Researcher: The target is restriction endonuclease subunit S from Mycoplasmopsis felis: MKKVLVPRVRFKGFDEVWEQDNIGEVFELTRGEVLSQRKIRNKKMGEYIYPVFSSQTLNNGLLGFYNNFLFKNSITWTTDGANAGTVLYRDGLFYATNVCGVMLQKTSIKPSSYFAHEINVKVKRHVIKAGNPKLMINVLREVLINFSKNKLLSFPVKEKNKRFRP

The starting nanobody, numbered sequentially along its chain, is: DVQLQASGGGSVQAGGSLRLSCVASQNSLIIIQLGWYRQVPGSQRERVALIGIKTTDYAGSVEGRFTISRDNAKNSIYLQMNNLKPEDSAVYYCRAIDDGIYWGQGTQVTVSS

Modeller: All structures and binding outcomes here are computer predictions, not measurements.

Researcher: The first round is D57->E in the binder's CDR2. D57 forms a salt bridge with target K72 and rests against L93.

Modeller: The variant is much less likely to bind, by the model, and has no reliable placement on the target. The charge is unchanged, so the extra methylene may put the carboxylate out of position.

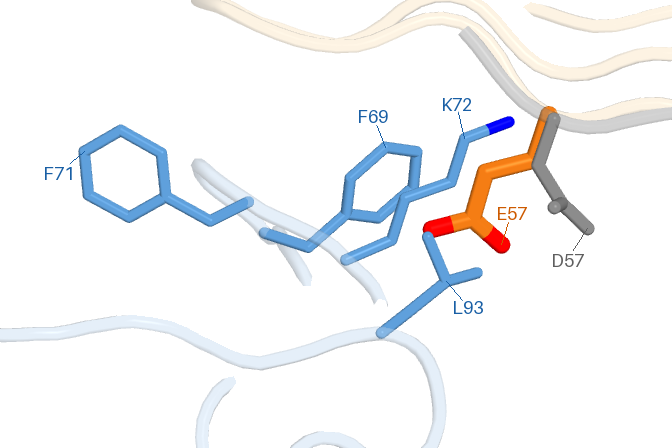
Binder D57->E overlaid on the parent's pose near target K72 and L93, with the old side chain gray, the new one orange and target residues blue. Only one of the repeated predictions is pictured each time, with dashes for its possible hydrogen bonds; only those that persist from model to model count as bonds in the text.

Researcher: What about K54->V, D57->W and R95->N together? These binder residues form salt bridges with target E33, K72 and E47, respectively.

Modeller: That combination is computed to be highly unfavorable, and its pose is uncertain. Removing these complementary charges probably matters, though their effects can't be separated here.

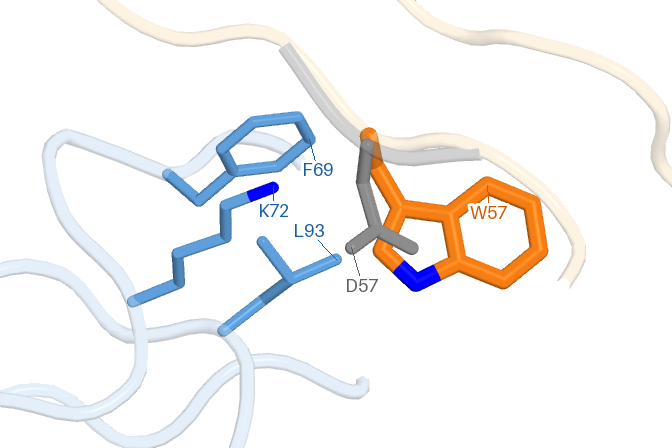
Binder D57->W overlaid on the parent's pose near target F69, K72 and L93.

Researcher: Next is T55->M in CDR2, where the threonine lies against target F69 and F71.

Modeller: I expect a weaker binder. Methionine keeps those neighbors and also reaches target L70 and K72, but binder I53 loses its backbone hydrogen bond with F69. The added contact seems to come at the cost of shifting the loop.

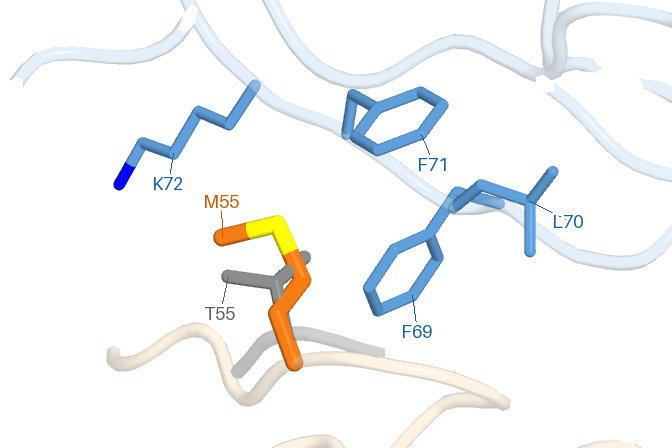
Binder T55->M beside target F69, L70, F71 and K72.

Researcher: And R95->I alone? This CDR3 arginine pairs with target E47.

Modeller: Binding becomes far less likely, by the model, which finds no dependable pose. Isoleucine has neither the reach nor the charge to meet a glutamate, suggesting that this salt bridge is an anchor.

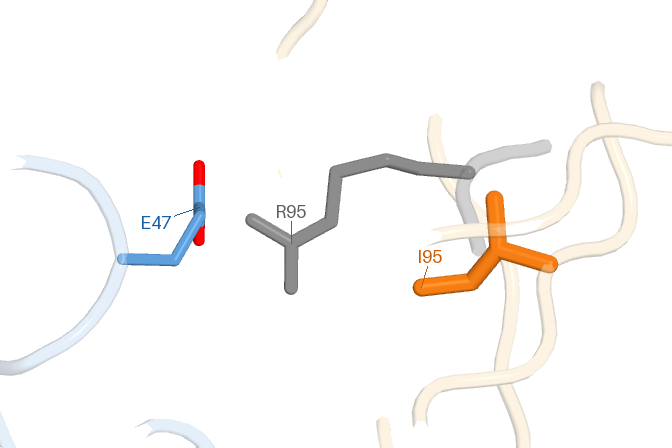
Binder R95->I with target E47.

Researcher: How does D57->I fare, in place of the aspartate that meets target K72 and L93?

Modeller: It is expected to be a much weaker binder, with no settled pose. Isoleucine could suit L93 but cannot pair with K72. Taken with the glutamate result, this suggests the site needs both negative charge and short reach.

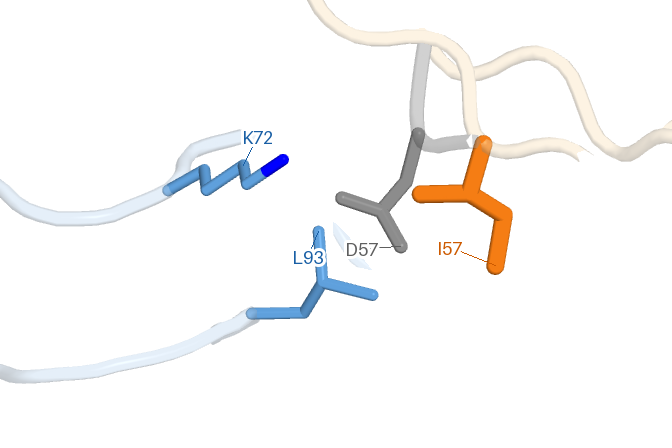
Binder D57->I near target K72 and L93.

Researcher: Take I53->R in CDR2. The isoleucine contacts target N68 and L70, and its backbone hydrogen-bonds with F69.

Modeller: This is computed to be favorable and becomes the parent sequence, the design that new replacements build on. Arginine gives up those contacts for a salt bridge with target E33, while binder Q33 loses touch with N68. A second positive charge beside binder K54 apparently outweighs the losses.

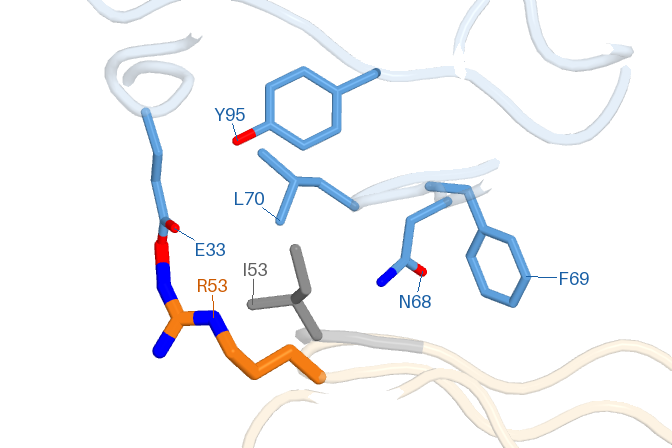
Binder I53->R among target E33, N68, F69 and L70.

Researcher: Now R53->H, T55->W and T56->F. Binder R53 pairs with target E33, T55 sits against F69 and F71, and T56's backbone hydrogen-bonds to K72.

Modeller: The model makes this variant far less likely to bind and cannot place it reliably. The new rings may crowd CDR2 while weakening its attraction to E33, but no single replacement can be blamed.

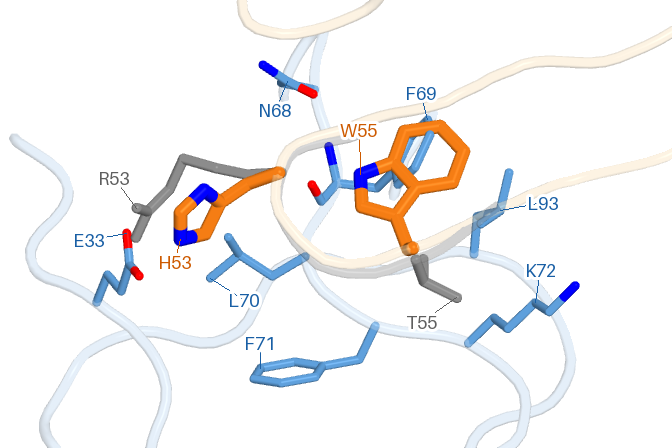
Binder T55->W and R53->H overlaid on the parent's pose near target E33, F69 and F71.

Researcher: What of Q33->N, R53->P and D99->G? Binder Q33, in CDR1, hydrogen-bonds to target Y50 and the N67 backbone and touches F69. R53 pairs with target E33, and CDR3's D99 has no lasting contact.

Modeller: Together they are computed to be very unfavorable, leaving the pose unresolved. Asparagine may fall short of glutamine's partners, proline removes a charge and constrains the backbone, and glycine may loosen CDR3. Any of these could contribute.

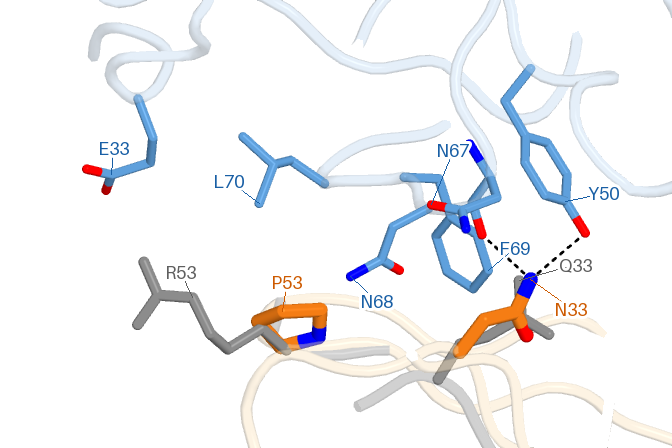
Binder Q33->N and R53->P near target E33, Y50, N67 and F69.

Researcher: Then T55->I, T56->Y and D57->I, along the CDR2 stretch that contacts target F69, F71, K72 and L93?

Modeller: A much weaker binder is expected, with no trustworthy pose. D57->I is very unfavorable alone, so this says little about the other replacements.

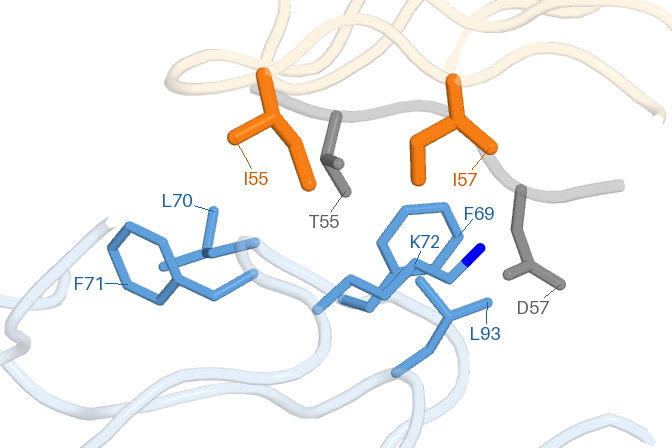
Binder T55->I and D57->I beside target F69, F71, K72 and L93.

Researcher: Consider T55->L by itself, at the position facing target F69 and F71.

Modeller: The predicted chance of binding drops sharply, and no clear pose emerges. Leucine ought to suit aromatic neighbors, but neither it nor methionine matches threonine, so shape probably matters more here than hydrophobicity.

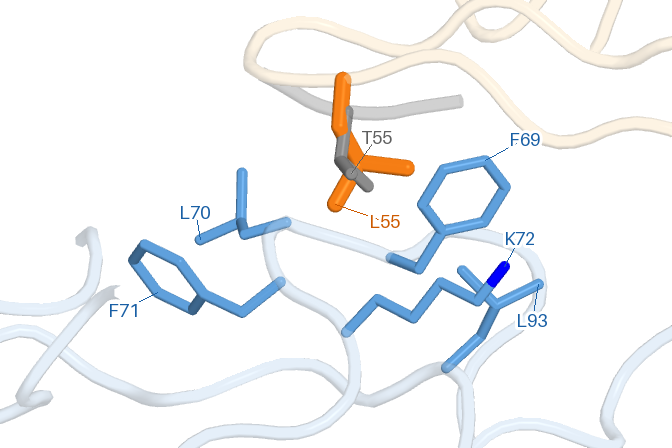
Binder T55->L near target F69 and F71.

Researcher: What happens with K54->T? The lysine pairs with target E33 and lies along L70 and F71.

Modeller: It is less likely to bind, by the model. Threonine holds no stable contact, although binder T55 gains a hydrogen bond to the target's L70 backbone. That apparently cannot make up for lysine's charge and long, partly nonpolar chain.

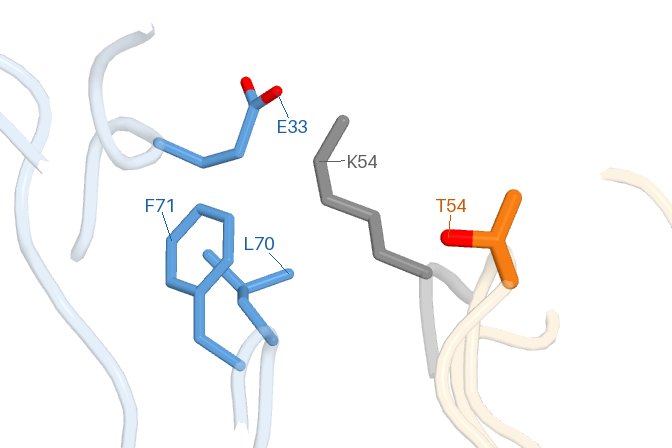
Binder K54->T near target E33, L70 and F71.

Researcher: And K54->D, for that same lysine beside target E33, L70 and F71?

Modeller: This replacement is computed to be strongly unfavorable. Aspartate touches F71 and makes a backbone hydrogen bond with L70. Binder Q33 regains target N68, while R53 leans on E33 and hydrogen-bonds to the target's R31 backbone. Despite these gains, a negative charge near E33 probably repels it, which would explain the larger penalty than with threonine.

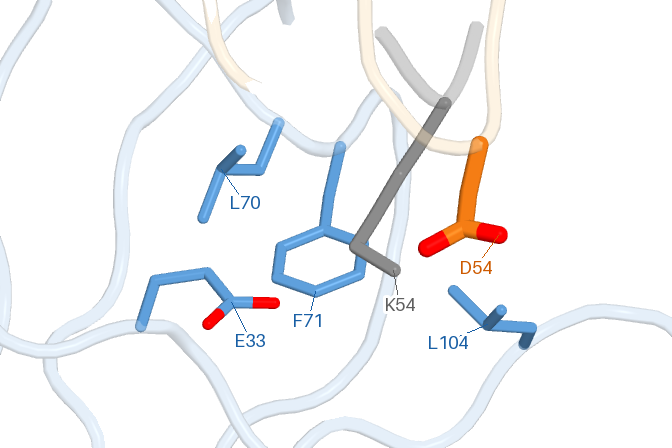
Binder K54->D near target E33, L70 and F71.

Researcher: How about R53->H alone, changing the arginine that pairs with target E33?

Modeller: I expect a far weaker binder. Histidine rests against target L70, and the salt bridge is gone. Being shorter and mostly uncharged, it is likely a poor partner for E33.

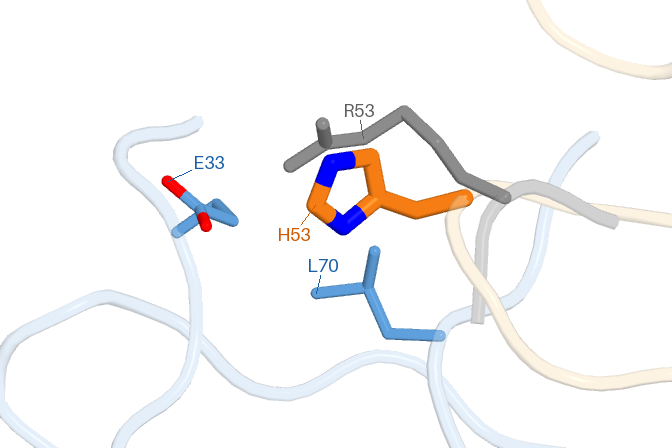
Binder R53->H with target E33 and L70.

Researcher: In CDR1, I32 only grazes target N68. What does I32->N do?

Modeller: The variant is more likely to bind, by the model, and becomes the parent sequence. The asparagine hydrogen-bonds to target Y66, and its backbone to N68. A small amide seems to suit this polar patch better than a hydrocarbon side chain.

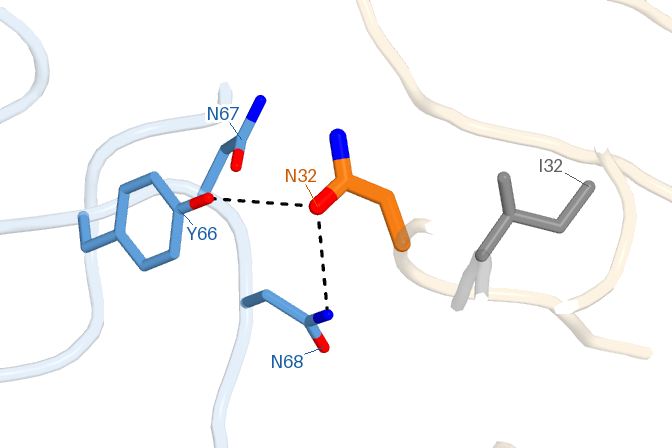
Binder I32->N beside target Y66, N67 and N68.

Researcher: Next, D98->E in CDR3, where the aspartate's backbone hydrogen-bonds to target N67.

Modeller: Predicted binding is essentially unchanged, so the parent sequence keeps D98. Glutamate only brushes N67, suggesting that the hydrogen bond contributes little.

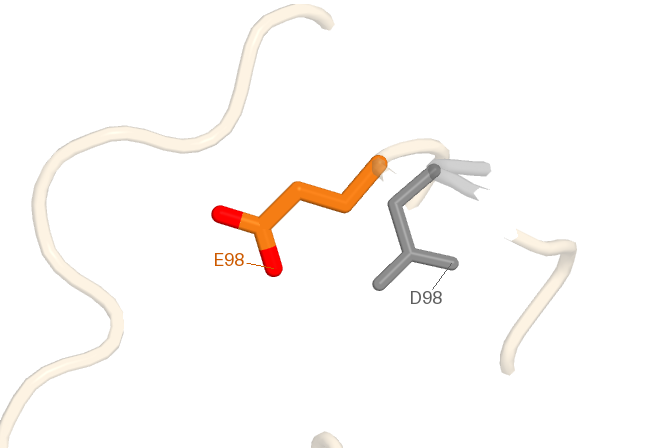
Binder D98->E, with no target residue close enough to draw.

Researcher: What about T55->S, for the threonine against target F69 and F71?

Modeller: It is computed to be very unfavorable. Serine hydrogen-bonds to the target's L70 backbone but loses the aromatic contacts, and binder Q33 loses its bond to the N67 backbone. With both smaller and larger residues faring worse, threonine's compact, branched shape appears to fit closely.

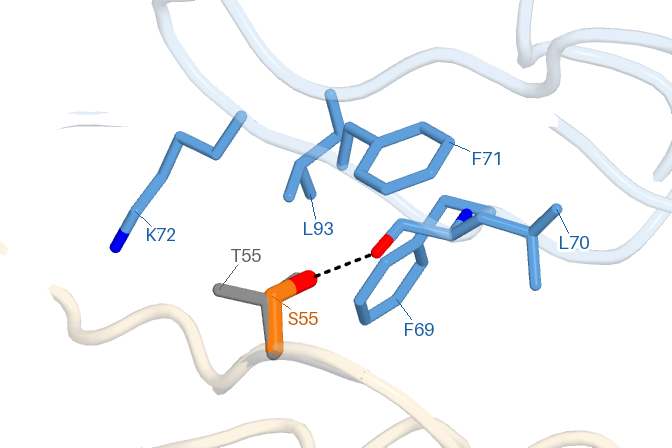
Binder T55->S near target F69, L70 and F71.

Researcher: Now I31->N, K54->R and D99->N. Binder I31, in CDR1, just brushes target N68. K54 pairs with E33 and contacts L70 and F71, while D99 has no persistent partner.

Modeller: The result is expected to be a stronger binder, and all three carry forward. N31's backbone hydrogen-bonds to target N68, which binder Q33 also touches again. R54 keeps the salt bridge and the L70 and F71 contacts, and adds a hydrogen bond to target T30. N99 still has no regular partner. The extra hydrogen bonds plausibly help, but no replacement can be credited individually.

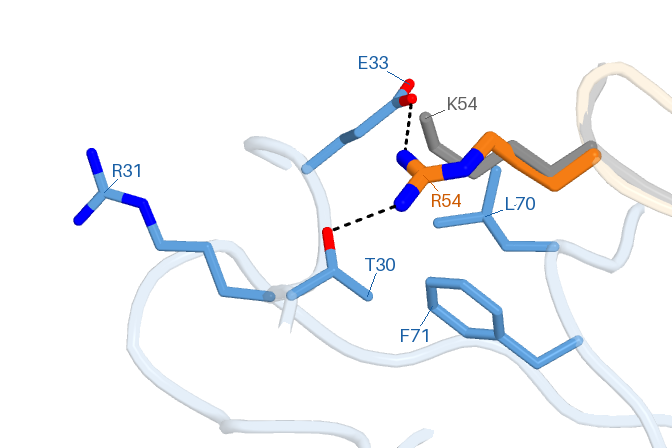
Binder K54->R among target T30, R31, E33, L70 and F71.

Researcher: Which design comes out best overall?

Modeller: The one carrying I31->N, I32->N, I53->R, K54->R and D99->N. It is far more likely to bind than the start, by the model, and its interface is predicted with confidence, although N32's earlier hydrogen bonds are not evident in it.

Its sequence is: DVQLQASGGGSVQAGGSLRLSCVASQNSLINNQLGWYRQVPGSQRERVALIGRRTTDYAGSVEGRFTISRDNAKNSIYLQMNNLKPEDSAVYYCRAIDNGIYWGQGTQVTVSS

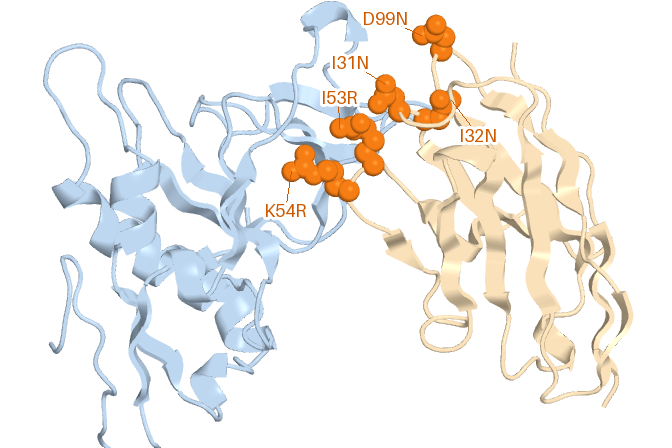
The final complex, with the target pale blue, the binder pale orange and side chains that differ from the start as orange spheres.

Researcher: So what does this target want from a binder?

Modeller: The predictions favor complementary charges around a closely fitted CDR2. That means long, positive side chains at binder positions 53 and 54 for target E33, a short aspartate at 57 for K72, and arginine at 95 for E47. Between the CDR2 charges, threonine at 55 suits target F69 and F71, with binder L50 also against F69 and T56's backbone bonded to K72.

In CDR1, they favor small amides near target N68, with clearer evidence at 32 than at 31. Binder Q33 holds target Y50 and F69, though it is never changed alone. In CDR3, I97 and I101 flank target E47, and position 98 tolerates either acidic residue.

They argue against removing the paired charges, placing an acid at 54, lengthening the acid at 57, or making 55 larger or smaller. Extra contacts alone do not improve predicted binding when charge or fit suffers.